Biochemist: Which surface of the target does the binder cover?

Structural biologist: A run of short strands and connecting loops, with a proline-containing loop beside it, on the C-terminal domain of a Sphaerotilaceae protein annotated as type II secretion protein GspB. The structures here are models, and every effect on binding is computed from them rather than measured.

Biochemist: The binder is an antibody Fv, numbered sequentially along each chain, and these are the sequences.

Target: MPRLAELPDSTRRDLPKLAISGSVYSDDPASRFVMINGEVMREGARLGPELVLEHIGPRELVLRFRGQRYRQPI

Starting design: VH: EVQLVESGGGLVQPGGSLRLSCAASGFTILDKRIHWVRQAPGKGLEWVASILSLVGDTSYADSVKGRFTISADTSKNTAYLQMNSLRAEDTAVYYCARLLQFEFIGEKFEDYWGQGTLVTVSS VL: DIQMTQSPSSLSASVGDRVTITCRASQSVYSYLAWYQQKPGKAPKLLIYSASSLQSGVPSRFSGSRSGTDFTLTISSLQPEDFATYYCQQRQSYPFTFGQGTKVEIK

Structure prediction before any mutation:
């Protein structure tokens, strides 16, 4: 699974700028959240028409953009 | 049914103070950001302030920084806008709103707005 | 702060006309842009979110599009009930700034 920086330039240009400002990790997925652009986001959040927050890990997020999964550090 | 109800508007002299309330029902304000948006008579919409109570996060428009304070009492499910050092240009209808930036899969994207409360700052 | 420049300030059109309103952001807001309709004495009503997504209950004659930092609201066939003022609002970053509005008048 590529990191954000490993995505093609054309793909990265189309991604929104996400300001990650904190997170809570838990073994219980329902207790996880991450602060993105000043909002509380949970797994399954749609961050744009083509962008889904799939997983909140302890140190990184997994996102899906246009069907492409990638990981981004918290 | 989600509702937001503003109260506390009225007539106040320049330099005075007023506190607006935004009572929410049909959802809990703890993890939903509450916004204040104002509209001067015959003018456009201006975003004023927001609060996310879960983490105590607030933000303000430059035009009100240092004069207005947004707060919330989650036990009353109510947000507040404390307005100090009021000026004539603060005259407006003040709306509270729940505005979403993101949606969740399987949930509707919805804004909710109150009816507005009029604040008039006049000698 | 992100400035939203909305045009025109007002327009007059006939029932059935195609109406186009534009907003330009001073920097990238990606797709985080909303379009509102407001009638006198009423709170704003959300029409379009995420630049192009039609809000539930909004007629399909309304549509939104994005080209870079340029955003367009289109009414494909203007109806008498569309007489209102329209605003764009960016939701990329605080403050969530609005355009100055476009008053649509029916000829």
């Amino acid at each position: 699974m590529p990191r954000l920086a490993e995505l093609p330039d054309s793909t990265r240009r189309d991604l929104p700028k996400l300001a990650i400002s904190g997170s809570v990790y838990s073994d219980d997925p329902a207790s996880r959240f991450v602060m993105i652009n000043g909002e509380v986001m949970r797994e399954g959040a749609r961050l744009g028409p083509e962008l889904v927050l799939e997983h909140i890990g302890p140190r990184e997020l997994v996102l899906r953009f246009r069907g492409q999964r990638y990981r981004q550090p918290i | 049914e989600v509702q937001l109800v503003e109260s506390g508007g009225g007539l106040v002299q320049p330099g005075g103070s007023l506190r607006l309330s935004c009572a929410a029902s049909g959802f809990t304000i703890l993890d939903k950001r509450i916004h204040w948006v104002r509209q001067a008579p015959g003018k456009g919409l201006e975003w004023v302030a927001s609060i996310l109570s879960l983490v105590g996060d607030t933000s303000y428009a430059d035009s009100v920084k240092g004069r207005f304070t947004i707060s919330a009492d989650t036990s009353k499910n109510t947000a507040y806008l404390q307005m100090n050092s009021l000026r004539a240009e603060d005259t407006a209808v003040y709306y509270c709103a729940r505005l979403l930036q993101f949606e969740f899969i399987g949930e509707k994207f919805e804004d909710y707005w109150g009816q507005g409360t009029l604040v008039t700052v006049s000698s | 702060d992100i400035q939203m420049t909305q045009s025109p300030s007002s327009l007059s059109a006939s029932v059935g006309d195609r109406v186009t309103i534009t907003c330009r952001a001073s920097q990238s807001v990606y797709s985080y842009l909303a379009w509102y309709q407001q009638k006198p004495g009423k709170a704003p009503k959300l029409l379009i979110y995420s630049a192009s997504s039609l809000q539930s209950g909004v007629p399909s004659r309304f549509s939104g599009s994005r080209s870079g930092t340029d955003f367009t609201l289109t009414i494909s066939s203007l109806q008498p009930e569309d007489f209102a003022t329209y605003y764009c609002q960016q939701r990329q970053s605080y403050p969530f700034t609005f355009g100055q509005g476009t008053k649509v008048e029916i000829k």

How do they meet at first?

Structural biologist: Heavy CDR-H3 lies along the target from Ile36 to Leu47. Heavy CDR-H2 covers target Phe33, Met35 and Val40, while light CDR-L1 rests against target Leu15 and Pro16. Each variant is built on the best design so far and compared with it.

Biochemist: What does light Y32T do?

Structural biologist: It is a poorer predicted binder. Light Tyr32, in CDR-L1, lies against target Pro16 and hydrogen-bonds to the backbone of target Leu47. Threonine makes no lasting contact, probably because it is too short to span the gap. The starting design stays.

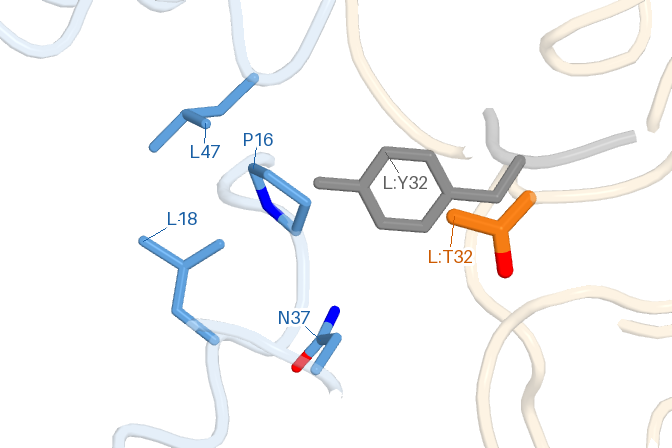
Light Y32T near target Pro16, Leu18, Asn37 and Leu47, with the old side chain gray, the new one orange and target residues blue. Each close-up shows one of several predicted models, with close polar atoms joined by dashes; the text follows the consensus of the predictions, so the two can differ.

Biochemist: And heavy I105G?

Structural biologist: Predicted binding is about the same, and the change is not kept. Heavy Ile105, in CDR-H3, touches target Gly44 and Val52 and forms a main-chain hydrogen bond with Gly44. Glycine gives all of this up, which suggests that isoleucine contributes little here.

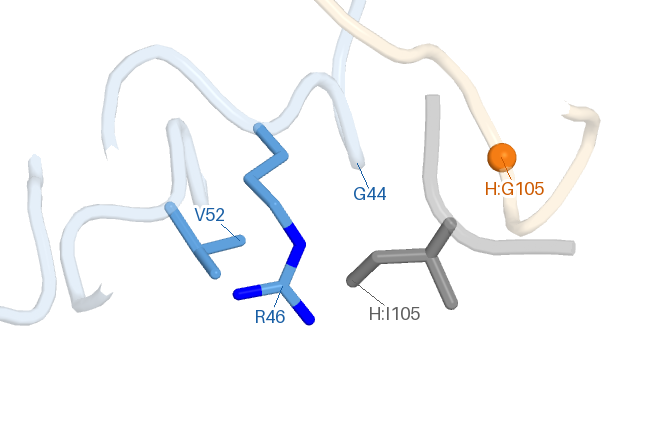
Heavy I105G with target Gly44, Arg46 and Val52.

Biochemist: What about heavy E103Q, in the same loop?

Structural biologist: It comes out ahead in the prediction and becomes the best design so far. Heavy Glu103 lies against target Arg46 and forms a salt bridge with it. Glutamine keeps only the hydrogen bond between their backbones. The contacts don't explain the gain, though an exposed salt bridge may not repay the cost of stripping water from its charges.

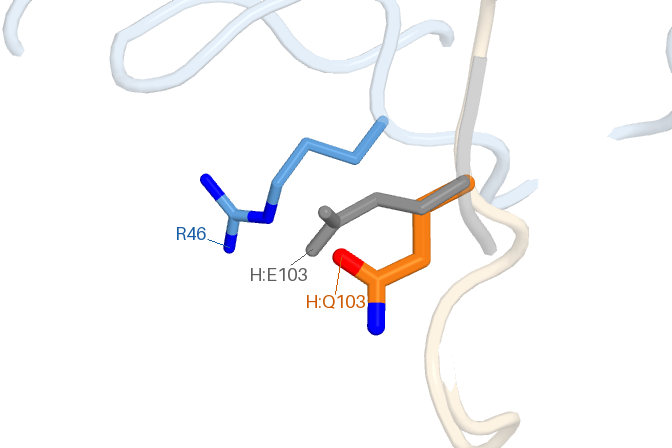
Heavy E103Q with target Arg46.

Biochemist: How does heavy Q101L fare?

Structural biologist: It is a predicted gain and is carried forward. Heavy Gln101 touches target Asn37, whereas leucine rests against both Asn37 and Glu39, so broader packing may be the reason. Light Tyr32 also shifts from target Pro16 and Leu47 to Lys17, so the effect may not be purely local.

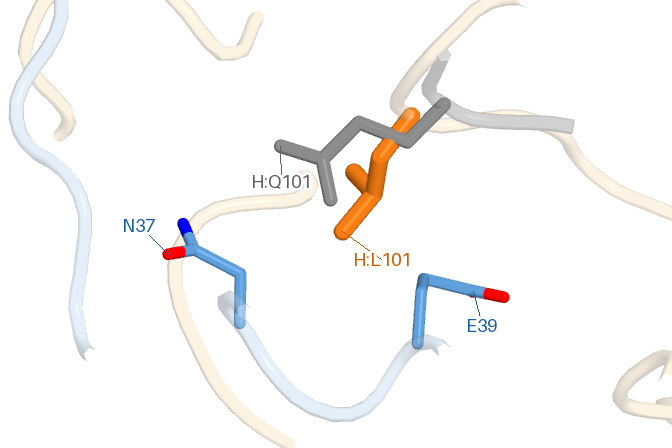
Heavy Q101L with target Asn37 and Glu39.

Biochemist: What happens with heavy L52R + light Q92H?

Structural biologist: The pair is a large predicted loss and is dropped. Heavy Leu52, in CDR-H2, covers target Met35 and Val40, and light Gln92, in CDR-L3, only grazes target Asn37. The variant has no reliable modelled placement on the target, so I can't describe new contacts or say which change is responsible.

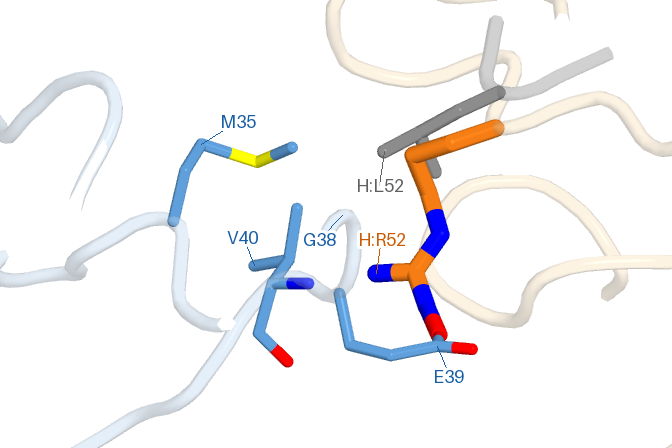
Heavy L52R with target Met35, Gly38, Glu39 and Val40.

Biochemist: And heavy L101F + light Y32D?

Structural biologist: That is computed to be strongly unfavorable and is set aside. Phenylalanine at heavy 101 still meets target Asn37 and Glu39. Aspartate at light 32 loses the tyrosine's packing against target Lys17 and its hydrogen bonds to the Lys17 backbone and Asn37. The threonine result makes me suspect the missing tyrosine, but this pair doesn't separate the two changes.

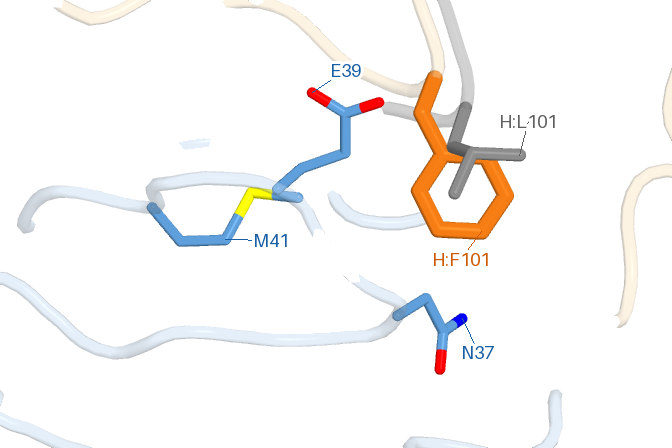
Heavy L101F with target Asn37, Glu39 and Met41.

Biochemist: What does heavy F102Q do?

Structural biologist: It is predicted to impair binding greatly, so phenylalanine stays. Heavy Phe102 nestles among target Leu18, Ile36, Asn37, Glu39, Met41 and Leu47, and glutamine reaches only Met41. That site is largely hydrophobic, and a flexible polar amide presumably can't fill it as the ring does. A new salt bridge from heavy Arg33 to target Glu39 doesn't make up the difference.

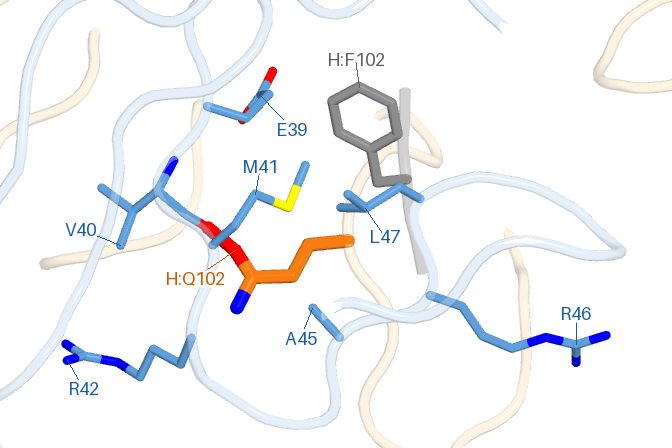
Heavy F102Q with target Glu39 to Arg42 and Ala45 to Leu47.

Biochemist: And the same substitution further along, heavy F104Q?

Structural biologist: This is a better predicted binder, and it becomes the best design so far. Heavy Phe104 touches only target Met41 at this stage. Glutamine lies against target Arg42 and Ala45 and hydrogen-bonds to the Arg42 backbone, while the backbone of heavy Leu101 gains a bond to target Glu39. The target seems to offer main-chain polar groups here, which an amide can use and a phenyl ring cannot.

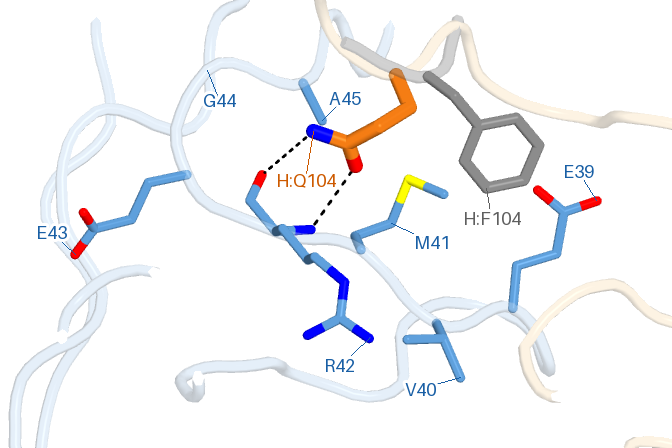
Heavy F104Q with target Glu39 through Ala45.

Biochemist: What comes of heavy L100N + I105P?

Structural biologist: Together they are predicted to improve binding, and both are kept. Heavy 100 only brushes target Glu39, whether it is leucine or asparagine. Proline at heavy 105 spreads over target Arg42, Gly44 and Ala45, where isoleucine was touching just Gly44. Heavy Gln104 adds a hydrogen bond to the target Val40 backbone. Proline may fit this turn and stiffen CDR-H3, but neither change is seen alone.

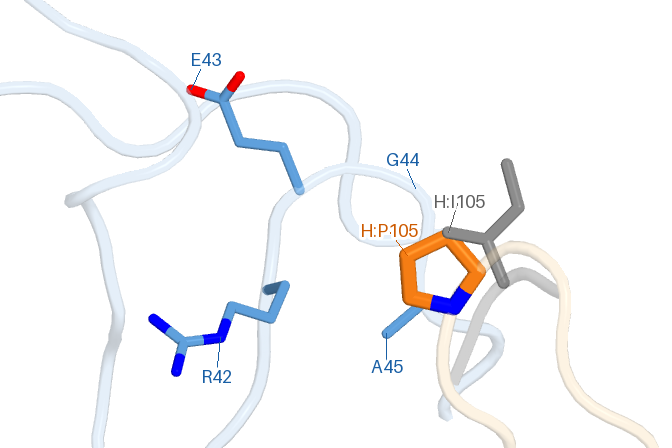
Heavy I105P with target Arg42, Glu43, Gly44 and Ala45.

Biochemist: How about light Y32F?

Structural biologist: It comes out behind in the prediction, and tyrosine stays. Both rings lie against target Pro16, so the local contacts don't account for the loss, although heavy Val55 does slip off target Met35. The missing hydroxyl may matter, since tyrosine hydrogen-bonds to the target backbone in several other models.

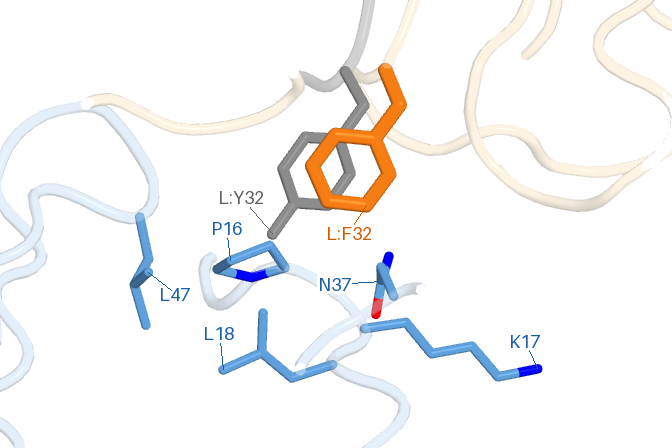
Light Y32F with target Pro16, Lys17, Leu18, Asn37 and Leu47.

Biochemist: What about heavy L52R + light S50I?

Structural biologist: The prediction is essentially unchanged, and neither is adopted. Arginine at heavy 52 keeps target Met35, leaves Val40, and touches Gly38, hydrogen-bonding to its backbone. Heavy Arg33 loses those same Gly38 contacts, so this looks like a trade. In CDR-L2, isoleucine at light 50 adds target Gly48 to the serine's contact with Pro49. So arginine can be accommodated at heavy 52, at least with this partner and background.

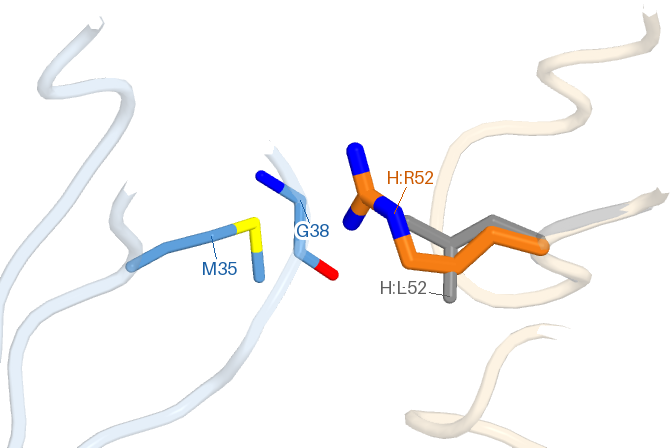
Heavy L52R with target Met35 and Gly38, the old binder overlaid on the new pose.

Biochemist: And heavy S53P + heavy L101Q + light Y30L?

Structural biologist: The combination is computed to be favorable and becomes the best design so far. Heavy 53, in CDR-H2, has no persistent target contact before or after. Glutamine at heavy 101 replaces leucine's packing with a hydrogen bond to target Asn37 and retains the backbone bond to Glu39. Light 30 moves from target Leu15, Pro16 and Lys17 to Asp14 and Pro16. The backbone of heavy Phe102 also gains a bond to target Glu39. Heavy 101 is thus back to its original residue, which may suit the altered loop, but no single change can take the credit.

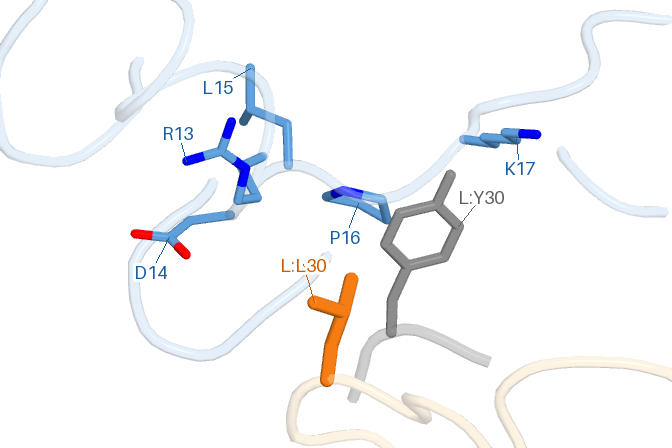
Light Y30L with target Arg13 through Lys17.

Biochemist: What does heavy N100H + Q101E give?

Structural biologist: A much poorer predicted binder, which is not kept. Histidine at heavy 100 only skims target Glu39, where asparagine rests against it. Glutamate at heavy 101 preserves the hydrogen bonds but puts a negative charge close to that same Glu39, and heavy Phe102 loses its packing with target Leu18 and Glu39. Repulsion is a plausible cause, though the histidine may contribute.

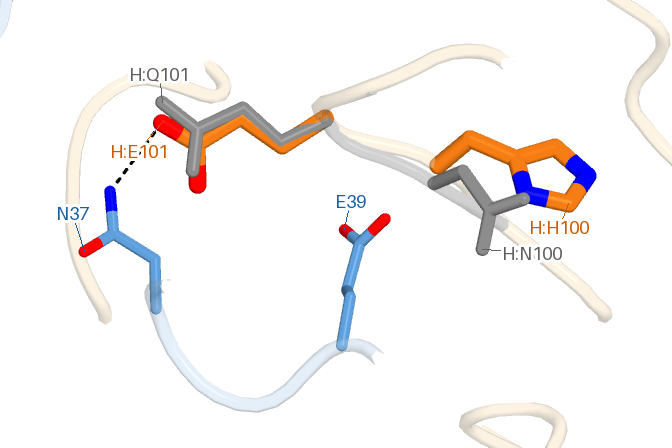
Heavy N100H + Q101E with target Asn37 and Glu39.

Biochemist: And heavy P105W + light S31L + light Y32I?

Structural biologist: These fall far behind in the prediction and are discarded. Heavy Pro105 covers target Arg42 through Ala45, while the bulkier tryptophan touches only Gly44. Light 31 meets target Pro49 either way. Isoleucine at light 32 hardly reaches target Pro16 and loses the tyrosine's packing and hydrogen bond at Leu47. The loss could come from either chain or both.

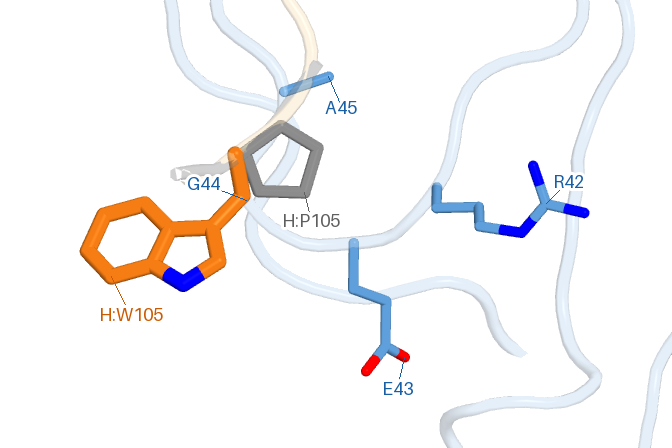
Heavy P105W with target Arg42, Glu43, Gly44 and Ala45.

Biochemist: What about heavy R33K?

Structural biologist: It is about neutral in the prediction, and arginine is retained. Heavy Arg33, in CDR-H1, lies against target Gly38 and hydrogen-bonds to its backbone. Lysine keeps the packing without the bond, so that bond appears dispensable.

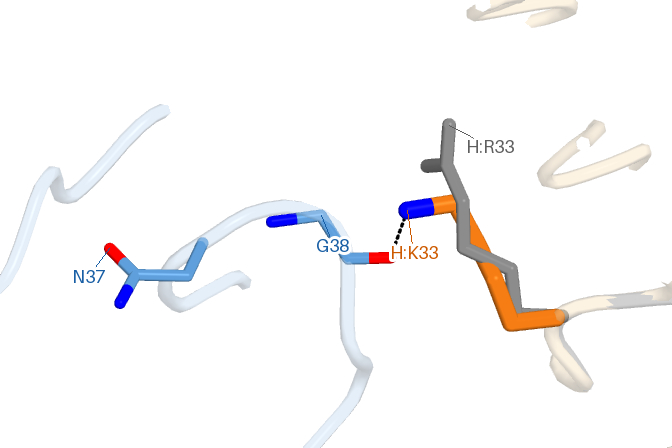
Heavy R33K with target Asn37 and Gly38.

Biochemist: And light Y32K?

Structural biologist: It is predicted to impair binding severely and is dropped. Light Tyr32 lies on target Pro16 and Leu47 and bonds to the Leu47 backbone, whereas lysine merely grazes target Asn37. Heavy Phe102 also loses target Leu18 and its backbone bond to Glu39. Length alone seems no substitute for a flat ring tipped with a hydroxyl.

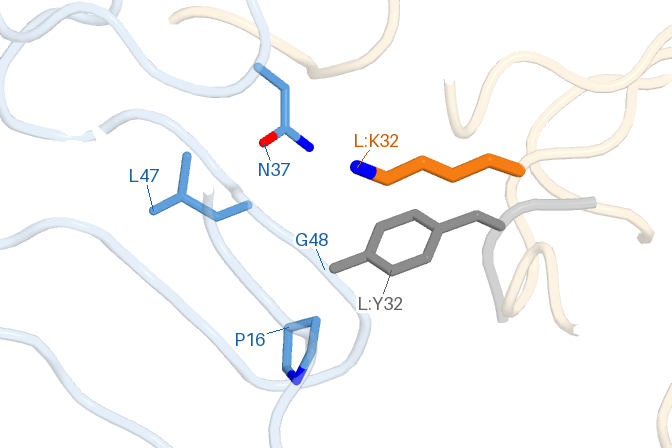
Light Y32K with target Pro16, Asn37, Leu47 and Gly48.

Biochemist: Which design is best overall?

Structural biologist: The one carrying heavy S53P + L100N + E103Q + F104Q + I105P and light Y30L. It is a far better predicted binder than the start, and its interface is modelled with confidence.

Final design: VH: EVQLVESGGGLVQPGGSLRLSCAASGFTILDKRIHWVRQAPGKGLEWVASILPLVGDTSYADSVKGRFTISADTSKNTAYLQMNSLRAEDTAVYYCARLNQFQQPGEKFEDYWGQGTLVTVSS VL: DIQMTQSPSSLSASVGDRVTITCRASQSVLSYLAWYQQKPGKAPKLLIYSASSLQSGVPSRFSGSRSGTDFTLTISSLQPEDFATYYCQQRQSYPFTFGQGTKVEIK

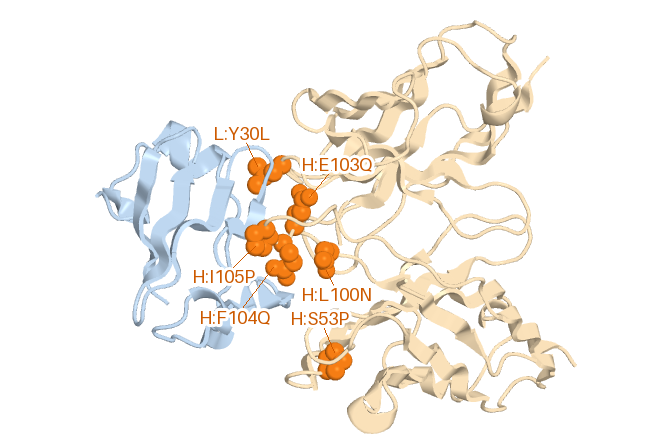
The final complex, with the target pale blue, the binder pale orange and side chains that differ from the start as orange spheres.

Biochemist: So what does this target want from a binder?

Structural biologist: The predictions favor two aromatic anchors: phenylalanine at heavy 102, in the hydrophobic site formed by target Leu18, Ile36, Met41 and Leu47, and tyrosine at light 32, against target Pro16 and Leu47. Around heavy Phe102 they favor neutral polar side chains, with glutamine at heavy 103 beside target Arg46 and at heavy 104 bonding to the target backbone. Heavy 101 can take leucine or glutamine, depending on its neighbors. Proline at heavy 105 fits the turn at target Gly44, though its support comes from combined changes. Heavy 33 and 52 appear more forgiving.

The predictions argue against making heavy 102 polar or replacing light Tyr32, even with phenylalanine. Less certainly, they argue against an acid at heavy 101 beside target Glu39 and a bulky ring at heavy 105.